The target is limonene-1,2-epoxide hydrolase from Dokdonia. The site combines a loop region around its Pro83, flanked by positively charged side chains, with helices that offer both hydrophobic surface and lysines.

Target sequence: MNVIEKFYKAFQEGNASGMTACYDDNIVFSDPAFGELQGNRAKAMWHMLIERSNGAMTIAYSDVQVSGNTATAKWTAHYTYGPKKRKVVNHVQAAFALKDGKIIAHHDTFDMYTWSKQALGTPGLLLGWTGFMRNKIQQKTNGLLDAYMRRNSSKNYQAI

The starting design is a 64-residue minibinder with two helices: PSLAERLLSKTMDEYFDTNDEYMELARKNKEGGEDAEKKDKELVEKVAILEIIFVILIFAVAAQ

Folding the sequences together gives this model.
């Protein structure tokens, strides 16, 4: 089982340590919701997402393709968001760079407007296509991550 | 930025904060209970009100 499949199997099991064990210490991660995250901050983000999902997020993956030092995959997340329990199905395209059996770069892309319409209702429909909304989402996600890391300041996200 | 734009930005911050408060409540109170159900209903109502305010502010900004 290649490192990409190990990563997604851990994701499906809610095993954040299993996911981040696939990452190099100097990992560079990016997606539309967080922007770019590096190192321990990228690892902390997966721990935070798994904790916040509380077992209520379903992950599926497919089309894992590994070629030399690069890889791609597709994955989906099914969950509900907010007090109105809005259903989200997020389709993500992933690209990876590999070195020494570890992921050294990981770039996720997905449609922020589609996500915003699903998750945020009318505000998402009306503003979800704008840089304003994209910036607000990124500010909120990074603020949550900052708070998470402060609460867990002594935690080693690669701990054995 | 205009008053309407500042209020729109602030309303969006409150909207995200309310969603986050709900998610944290749901995580902590899996068993429910009367107090948890009351708070849950309050957050649902708050989000509904914020969505109405949000629409008003969007049109106010658009009218500038």
């Amino acid at each position: 089982m290649n490192v990409i499949e190990k990563f997604y199997k851990a994701f499906q099991e809610g095993n954040a340590s299993g996911m981040t064990a696939c990452y190099d210490d100097n990992i560079v991660f990016s997606d539309p919701a967080f922007g770019e995250l590096q190192g321990n901050r990228a690892k902390a983000m997966w721990h935070m997402l798994i904790e916040r999902s509380n077992g209520a997020m379903t992950i599926a993956y497919s089309d894992v393709q590994v070629s030399g030092n690069t890889a791609t995959a597709k994955w989906t997340a099914h969950y509900t968001y907010g007090p109105k329990k809005r259903k989200v199905v997020n389709h993500v395209q992933a690209a990876f760079a590999l070195k020494d059996g570890k992921i050294i770069a990981h770039h996720d892309t997905f449609d922020m407007y589609t996500w915003s319409k699903q998750a945020l209702g009318t505000p998402g429909l009306l503003l979800g296509w704008t840089g304003f909304m994209r910036n607000k989402i990124q500010q909120k996600t990074n603020g949550l991550l900052d708070a998470y890391m402060r609460r867990n300041s002594s935690k080693n996200y690669q701990a054995i | 930025p205009s008053l309407a734009e500042r209020l729109l930005s602030k309303t969006m911050d409150e909207y995200f904060d309310t969603n986050d408060e709900y998610m944290e409540l749901a995580r902590k109170n899996k068993e429910g209970g009367e107090d948890a159900e009351k708070k849950d209903k309050e957050l649902v109502e708050k989000v509904a009100i914020l969505e109405i305010i949000f629409v008003i502010l969007i049109f106010a900004v658009a009218a500038q």

Every structure and binding outcome here is computed, and none is measured in a laboratory. Each mutant carries substitutions in the binder and is compared with the current lead, initially the starting design.

Problem: Binder Phe16 rests against the target's Leu120, Lys136, Ile137 and Lys140, and binder Asn19 against its Tyr81 and Gly82. Could F16D/N19Y weaken the interaction?

Solution: Yes, it likely weakens it greatly, and the lead stays. No reliable bound arrangement emerges. A charge in hydrophobic surroundings or a bulky ring against the loop could be responsible.

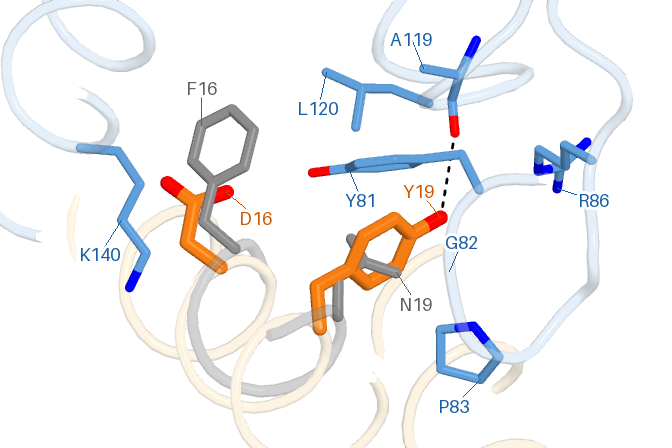
N19Y and F16D, with old side chains gray, new ones orange, and target residues including Tyr81, Leu120 and Lys140 blue. The close-ups each come from a single predicted structure, whose polar contacts are dashed; a bond that most other predictions lack is treated as absent in the text.

Problem: Binder Leu8 touches target Phe132, and binder Asp17 forms a salt bridge with target Lys140. Is L8F/D17N better, worse or a tie?

Solution: Worse, by prediction, so it is dropped. The new ring still meets Phe132, while Asn17 holds Lys140 through a hydrogen bond. Losing the charge pair is a plausible cost, though the ring may contribute.

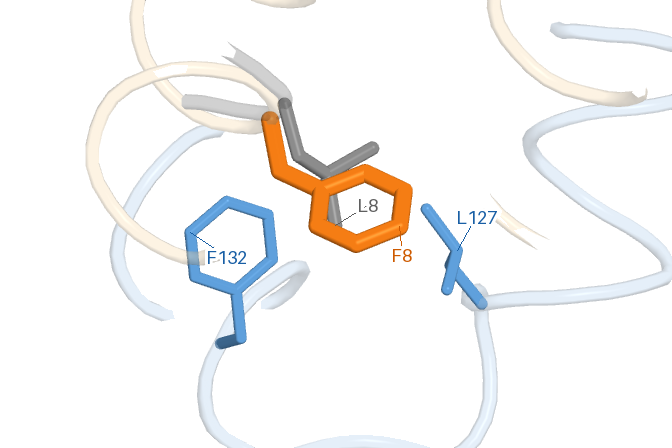
L8F beside target Leu127 and Phe132.

Problem: Binder Phe16 lies among the target's Leu120, Lys136, Ile137 and Lys140, while Ala48, on the second helix, grazes target Lys84. Should F16L/A48T be considered a downgrade?

Solution: No, it is a predicted upgrade and becomes the current lead. Leu16 keeps those neighbors except Ile137, and Thr48 hydrogen-bonds to Lys84. Binder Asp13 and Asp20 also settle against target Lys136 and Leu144, respectively. Either an easier fit for leucine or the new hydroxyl could explain the gain.

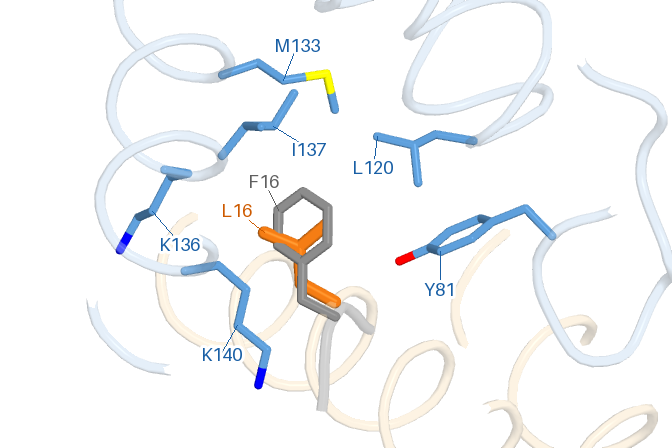
F16L among target Leu120, Lys136, Ile137 and Lys140.

Problem: Lys30, in the binder's loop, hydrogen-bonds to target Asn54, and binder Asp40 pairs with target Lys85. Could K30P/D40E weaken the interaction?

Solution: Unlikely; it should strengthen it, and both substitutions are carried forward. Glu40 keeps the salt bridge, Pro30 hardly reaches Asn54, and binder Tyr22 loses its hydrogen bond to Lys85. These contacts do not explain the gain; perhaps proline stiffens the loop or glutamate reaches more comfortably.

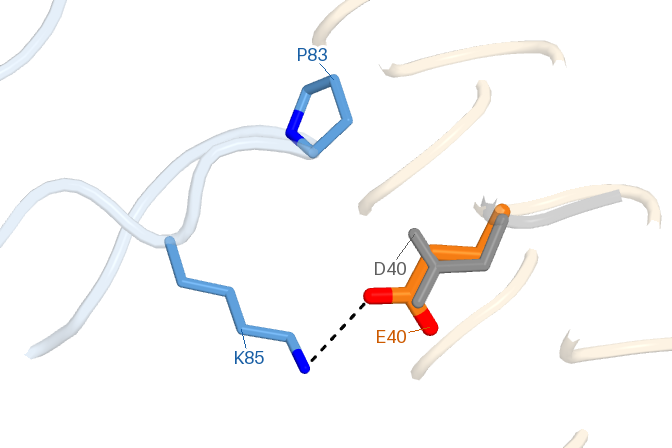
D40E near target Pro83 and Lys85.

Problem: Binder Arg27 leans on the target's Glu51 and Asn54, and binder Val47 on its Pro83 and Lys84. Which tag fits R27F/V47E: better, worse or tie?

Solution: Worse in the model, so the lead holds. Phe27 touches target Glu51 and Arg52, while Glu47 keeps valine's contacts and adds a salt bridge to target Arg86. That bridge may not repay the cost of partly burying a charge, or phenylalanine may suit its polar neighbors poorly.

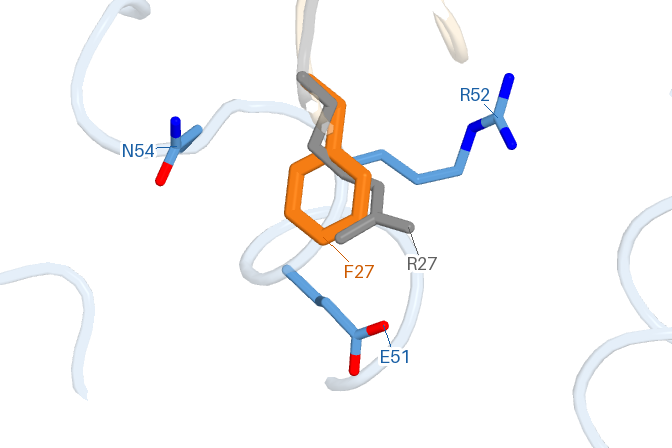
R27F beside target Glu51, Arg52 and Asn54.

Problem: Binder Asp17 pairs with target Lys140. Is the longer acid of D17E a downgrade?

Solution: No, it is predicted to be a lateral move, and Asp17 stays. The salt bridge survives, although binder Asp20 slips off target Leu144. Charge seems to matter more than length here.

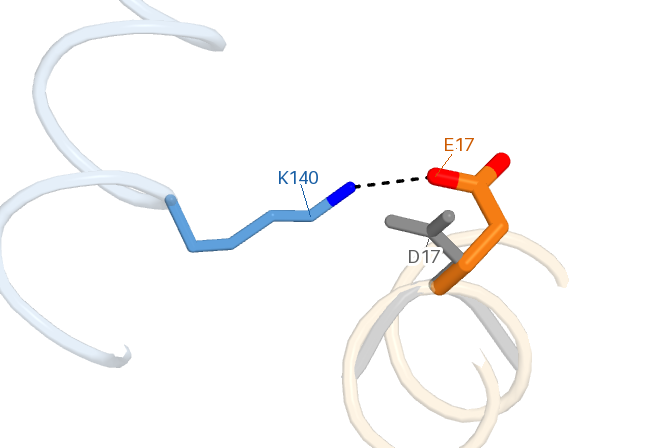
D17E next to target Lys140.

Problem: Binder Tyr22 covers Gly82 and Pro83 in the target's loop. Could Y22L weaken the interaction?

Solution: Yes, it likely weakens it sharply, so tyrosine remains. Leucine touches the same residues, but its neighbors shift. Binder Met23 trades target Tyr81 for Arg52, binder Arg27 loses contact with target Asn54, and binder Asn19 gains Pro83. A flat ring probably fits this glycine-proline surface better and keeps the helix seated.

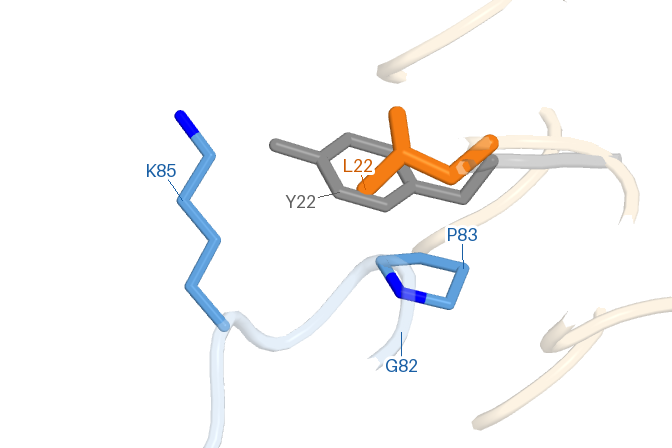
Y22L against target Gly82, Pro83 and Lys85.

Problem: Binder Tyr15 touches target Leu120 and Pro123 and hydrogen-bonds to the Leu120 backbone. Is Y15F better, worse or a tie?

Solution: A predicted tie, leaving the lead unchanged. Phenylalanine loses the hydrogen bond but keeps both neighbors, suggesting that the ring does most of the work.

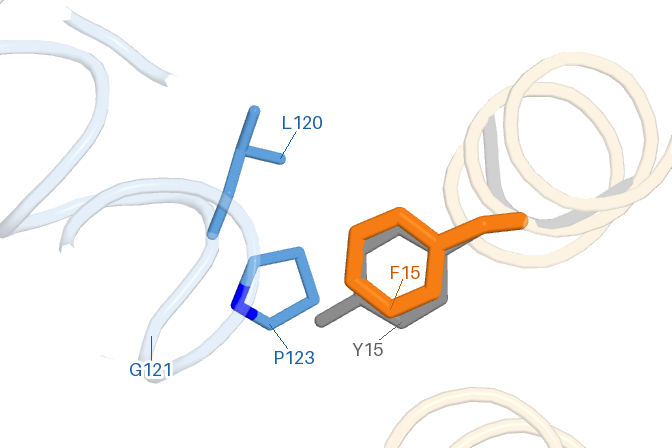
Y15F beside target Leu120, Gly121 and Pro123.

Problem: Binder Leu16 contacts target Leu120, Lys136 and Lys140. Binder Glu51 bridges to target Lys84 and Arg86 and touches Pro123. Should L16V/E51L count as a downgrade?

Solution: Yes, a large predicted downgrade, and it is discarded. The binder can no longer be placed with confidence. Leucine cannot form the salt bridges, and valine is shorter and less suited to helices, so either substitution could hurt.

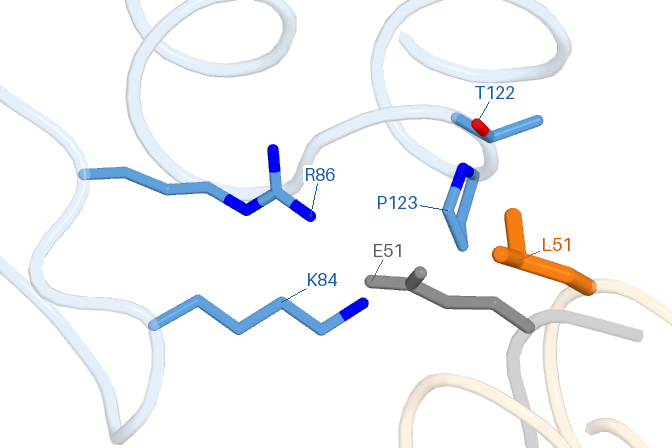
E51L laid onto the earlier design's pose, near target Lys84, Arg86 and Pro123.

Problem: Leu43, on the binder's second helix, sits against target Pro83. Could L43F weaken the interaction?

Solution: Unlikely; it should stay similar, and the lead keeps leucine. Phenylalanine meets the same proline, so its extra bulk appears tolerated but unrewarded.

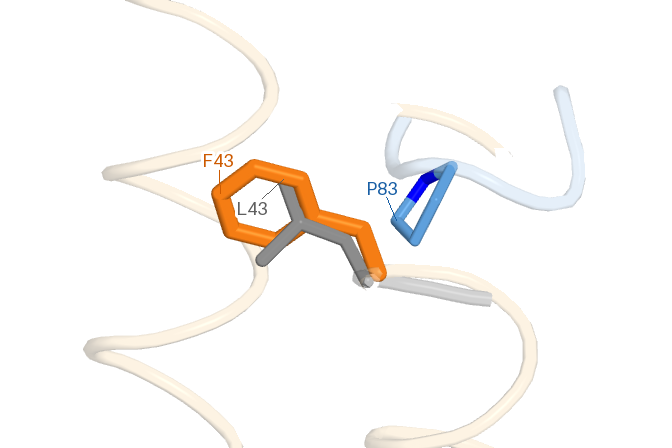
L43F next to target Pro83.

Problem: Binder Tyr15 contacts target Leu120 and Pro123, and binder Leu16 contacts target Leu120, Lys136 and Lys140. Which tag fits Y15F/L16P: better, worse or tie?

Solution: Far worse by prediction, with no dependable complex, so the lead stands. Y15F alone is neutral, which points to the proline. Lacking a backbone amide hydrogen, it probably disrupts the first helix.

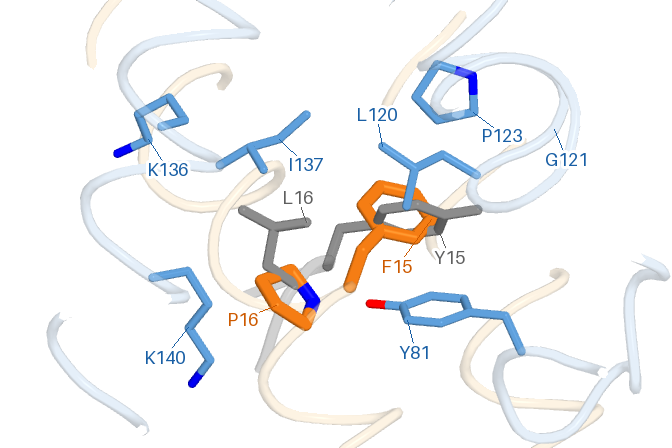
L16P and Y15F near target Leu120, Pro123, Lys136 and Lys140.

Problem: Binder Phe54, on the second helix, presses against target Pro123 and Leu127. Is F54L a downgrade?

Solution: No, it is a computed upgrade and becomes the current lead. Leu54 touches only Pro123, which binder Tyr15 now leaves, while binder Val55 gains target Thr122. The smaller side chain may let the helix settle more comfortably.

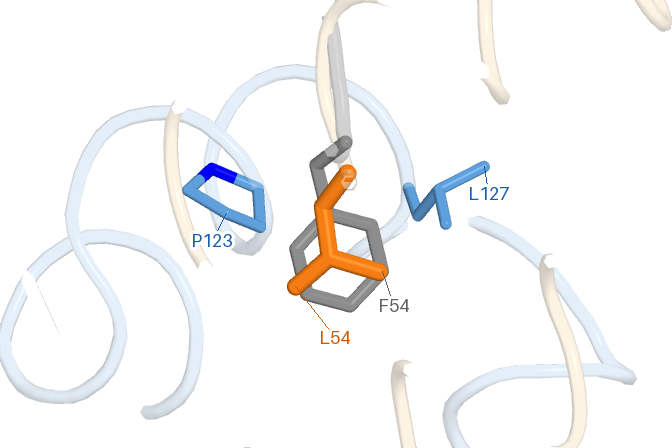
F54L beside target Pro123 and Leu127.

Problem: Binder Asp13 forms a salt bridge with target Lys136, and binder Val55 touches target Thr122 and Leu126. Could D13F/V55A weaken the interaction?

Solution: Yes, it likely does, and neither substitution is kept. Phe13 lies against target Gln139 and Lys140, and Ala55 makes no lasting contact. Binder Tyr15 regains target Pro123, but binder Arg27 loses its backbone hydrogen bond to target Asn54. The missing charge pair and reduced hydrophobic contact may both count.

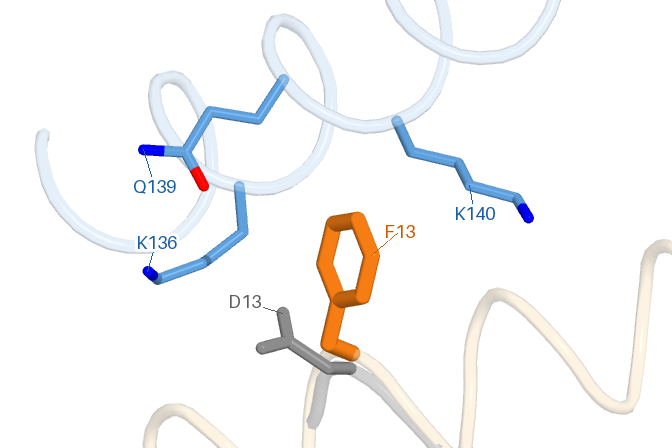
D13F near target Lys136, Gln139 and Lys140.

Problem: Binder Leu16 nestles among target Leu120, Lys136 and Lys140, and binder Glu51 pairs with target Lys84 and Arg86. Is L16A/E51D better, worse or a tie?

Solution: Much worse in the model, so it is set aside. Ala16 reaches only Lys140, and Asp51 still touches target Pro123 but loses both salt bridges. Both side chains appear too short, though their effects cannot be separated.

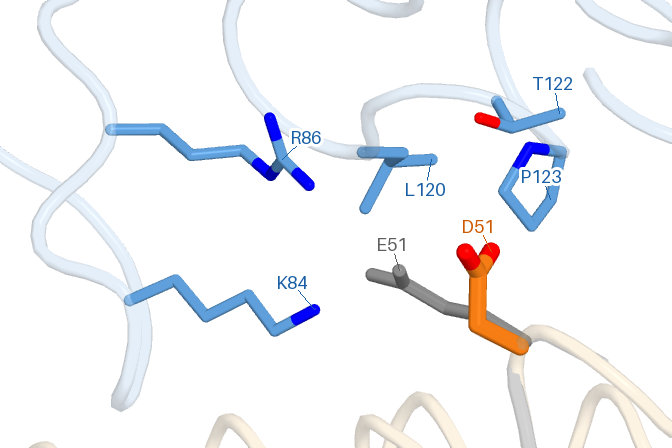
E51D near target Lys84, Arg86 and Pro123.

Problem: Binder Arg27 lies along the target's Glu51, Arg52 and Asn54, and binder Val44 touches its Pro83. Should R27E/V44I be considered a downgrade?

Solution: No, the prediction is essentially a lateral move, and the lead stays. Ile44 still meets Pro83. Glu27 keeps the backbone hydrogen bond to Asn54 and touches Arg52, whose positive charge may offset repulsion from target Glu51.

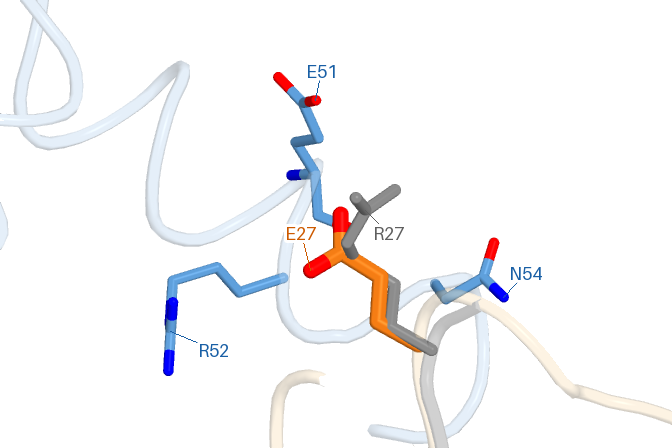
R27E beside target Glu51, Arg52 and Asn54.

Problem: Binder Ser9 touches target Phe132 and hydrogen-bonds to target Lys136, while binder Glu40 pairs with target Lys85. Could S9I/E40Y weaken the interaction?

Solution: Yes, it likely weakens it, so the lead is retained. Ile9 keeps only Phe132, binder Leu8 loses that ring, and Tyr40 finds no consistent partner. Giving up polar links to the lysines is the probable cost.

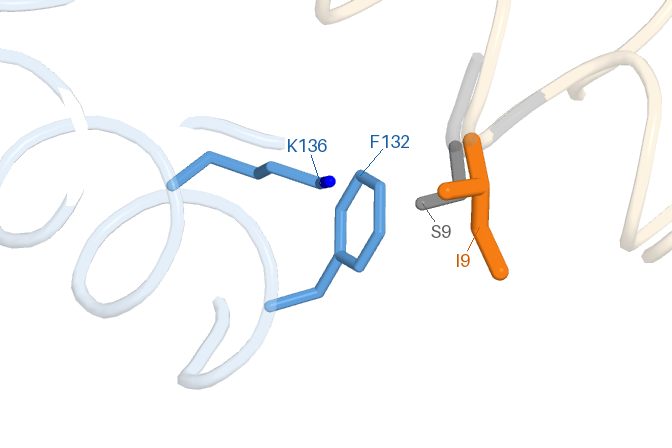
S9I beside target Phe132 and Lys136.

The best design overall carries F16L/K30P/D40E/A48T/F54L. It is predicted to bind far better than the start, with a confidently modelled interface.

Final sequence: PSLAERLLSKTMDEYLDTNDEYMELARKNPEGGEDAEKKEKELVEKVTILEIILVILIFAVAAQ

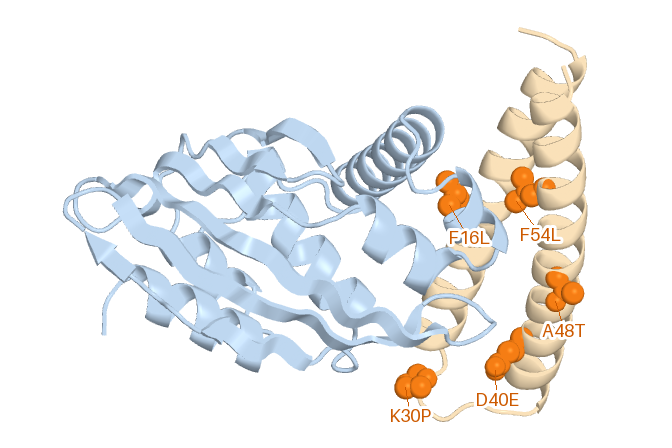
The whole final complex, with the target pale blue, the binder pale orange, and side chains that differ from the start as orange spheres.

For this target, the predictions favor a hydrophobic face bordered by acids. On the binder's first helix, that means leucine at 16 against target Leu120 and aromatic rings at 15 and 22, the latter covering target Gly82 and Pro83. Binder Leu8 and Met12 cover target Phe132. On the second helix, leucine is preferred to phenylalanine at 54, while Val55 and Ile58 extend the hydrophobic contact.

Around that face, the favored design pairs binder Asp13, Asp17, Asp20 and Glu40 with target Lys136, Lys140, Arg52 and Lys85, respectively. Binder Glu51 reaches both target Lys84 and Arg86, and binder Ser9 and Thr48 add hydrogen bonds. Positions 17 and 43 accept similar side chains. The predictions disfavor leucine at 22 and, mostly on the evidence of paired substitutions, a charge, proline or small residue at 16, a shorter or uncharged residue at 51, and removal of the acids facing the target's lysines.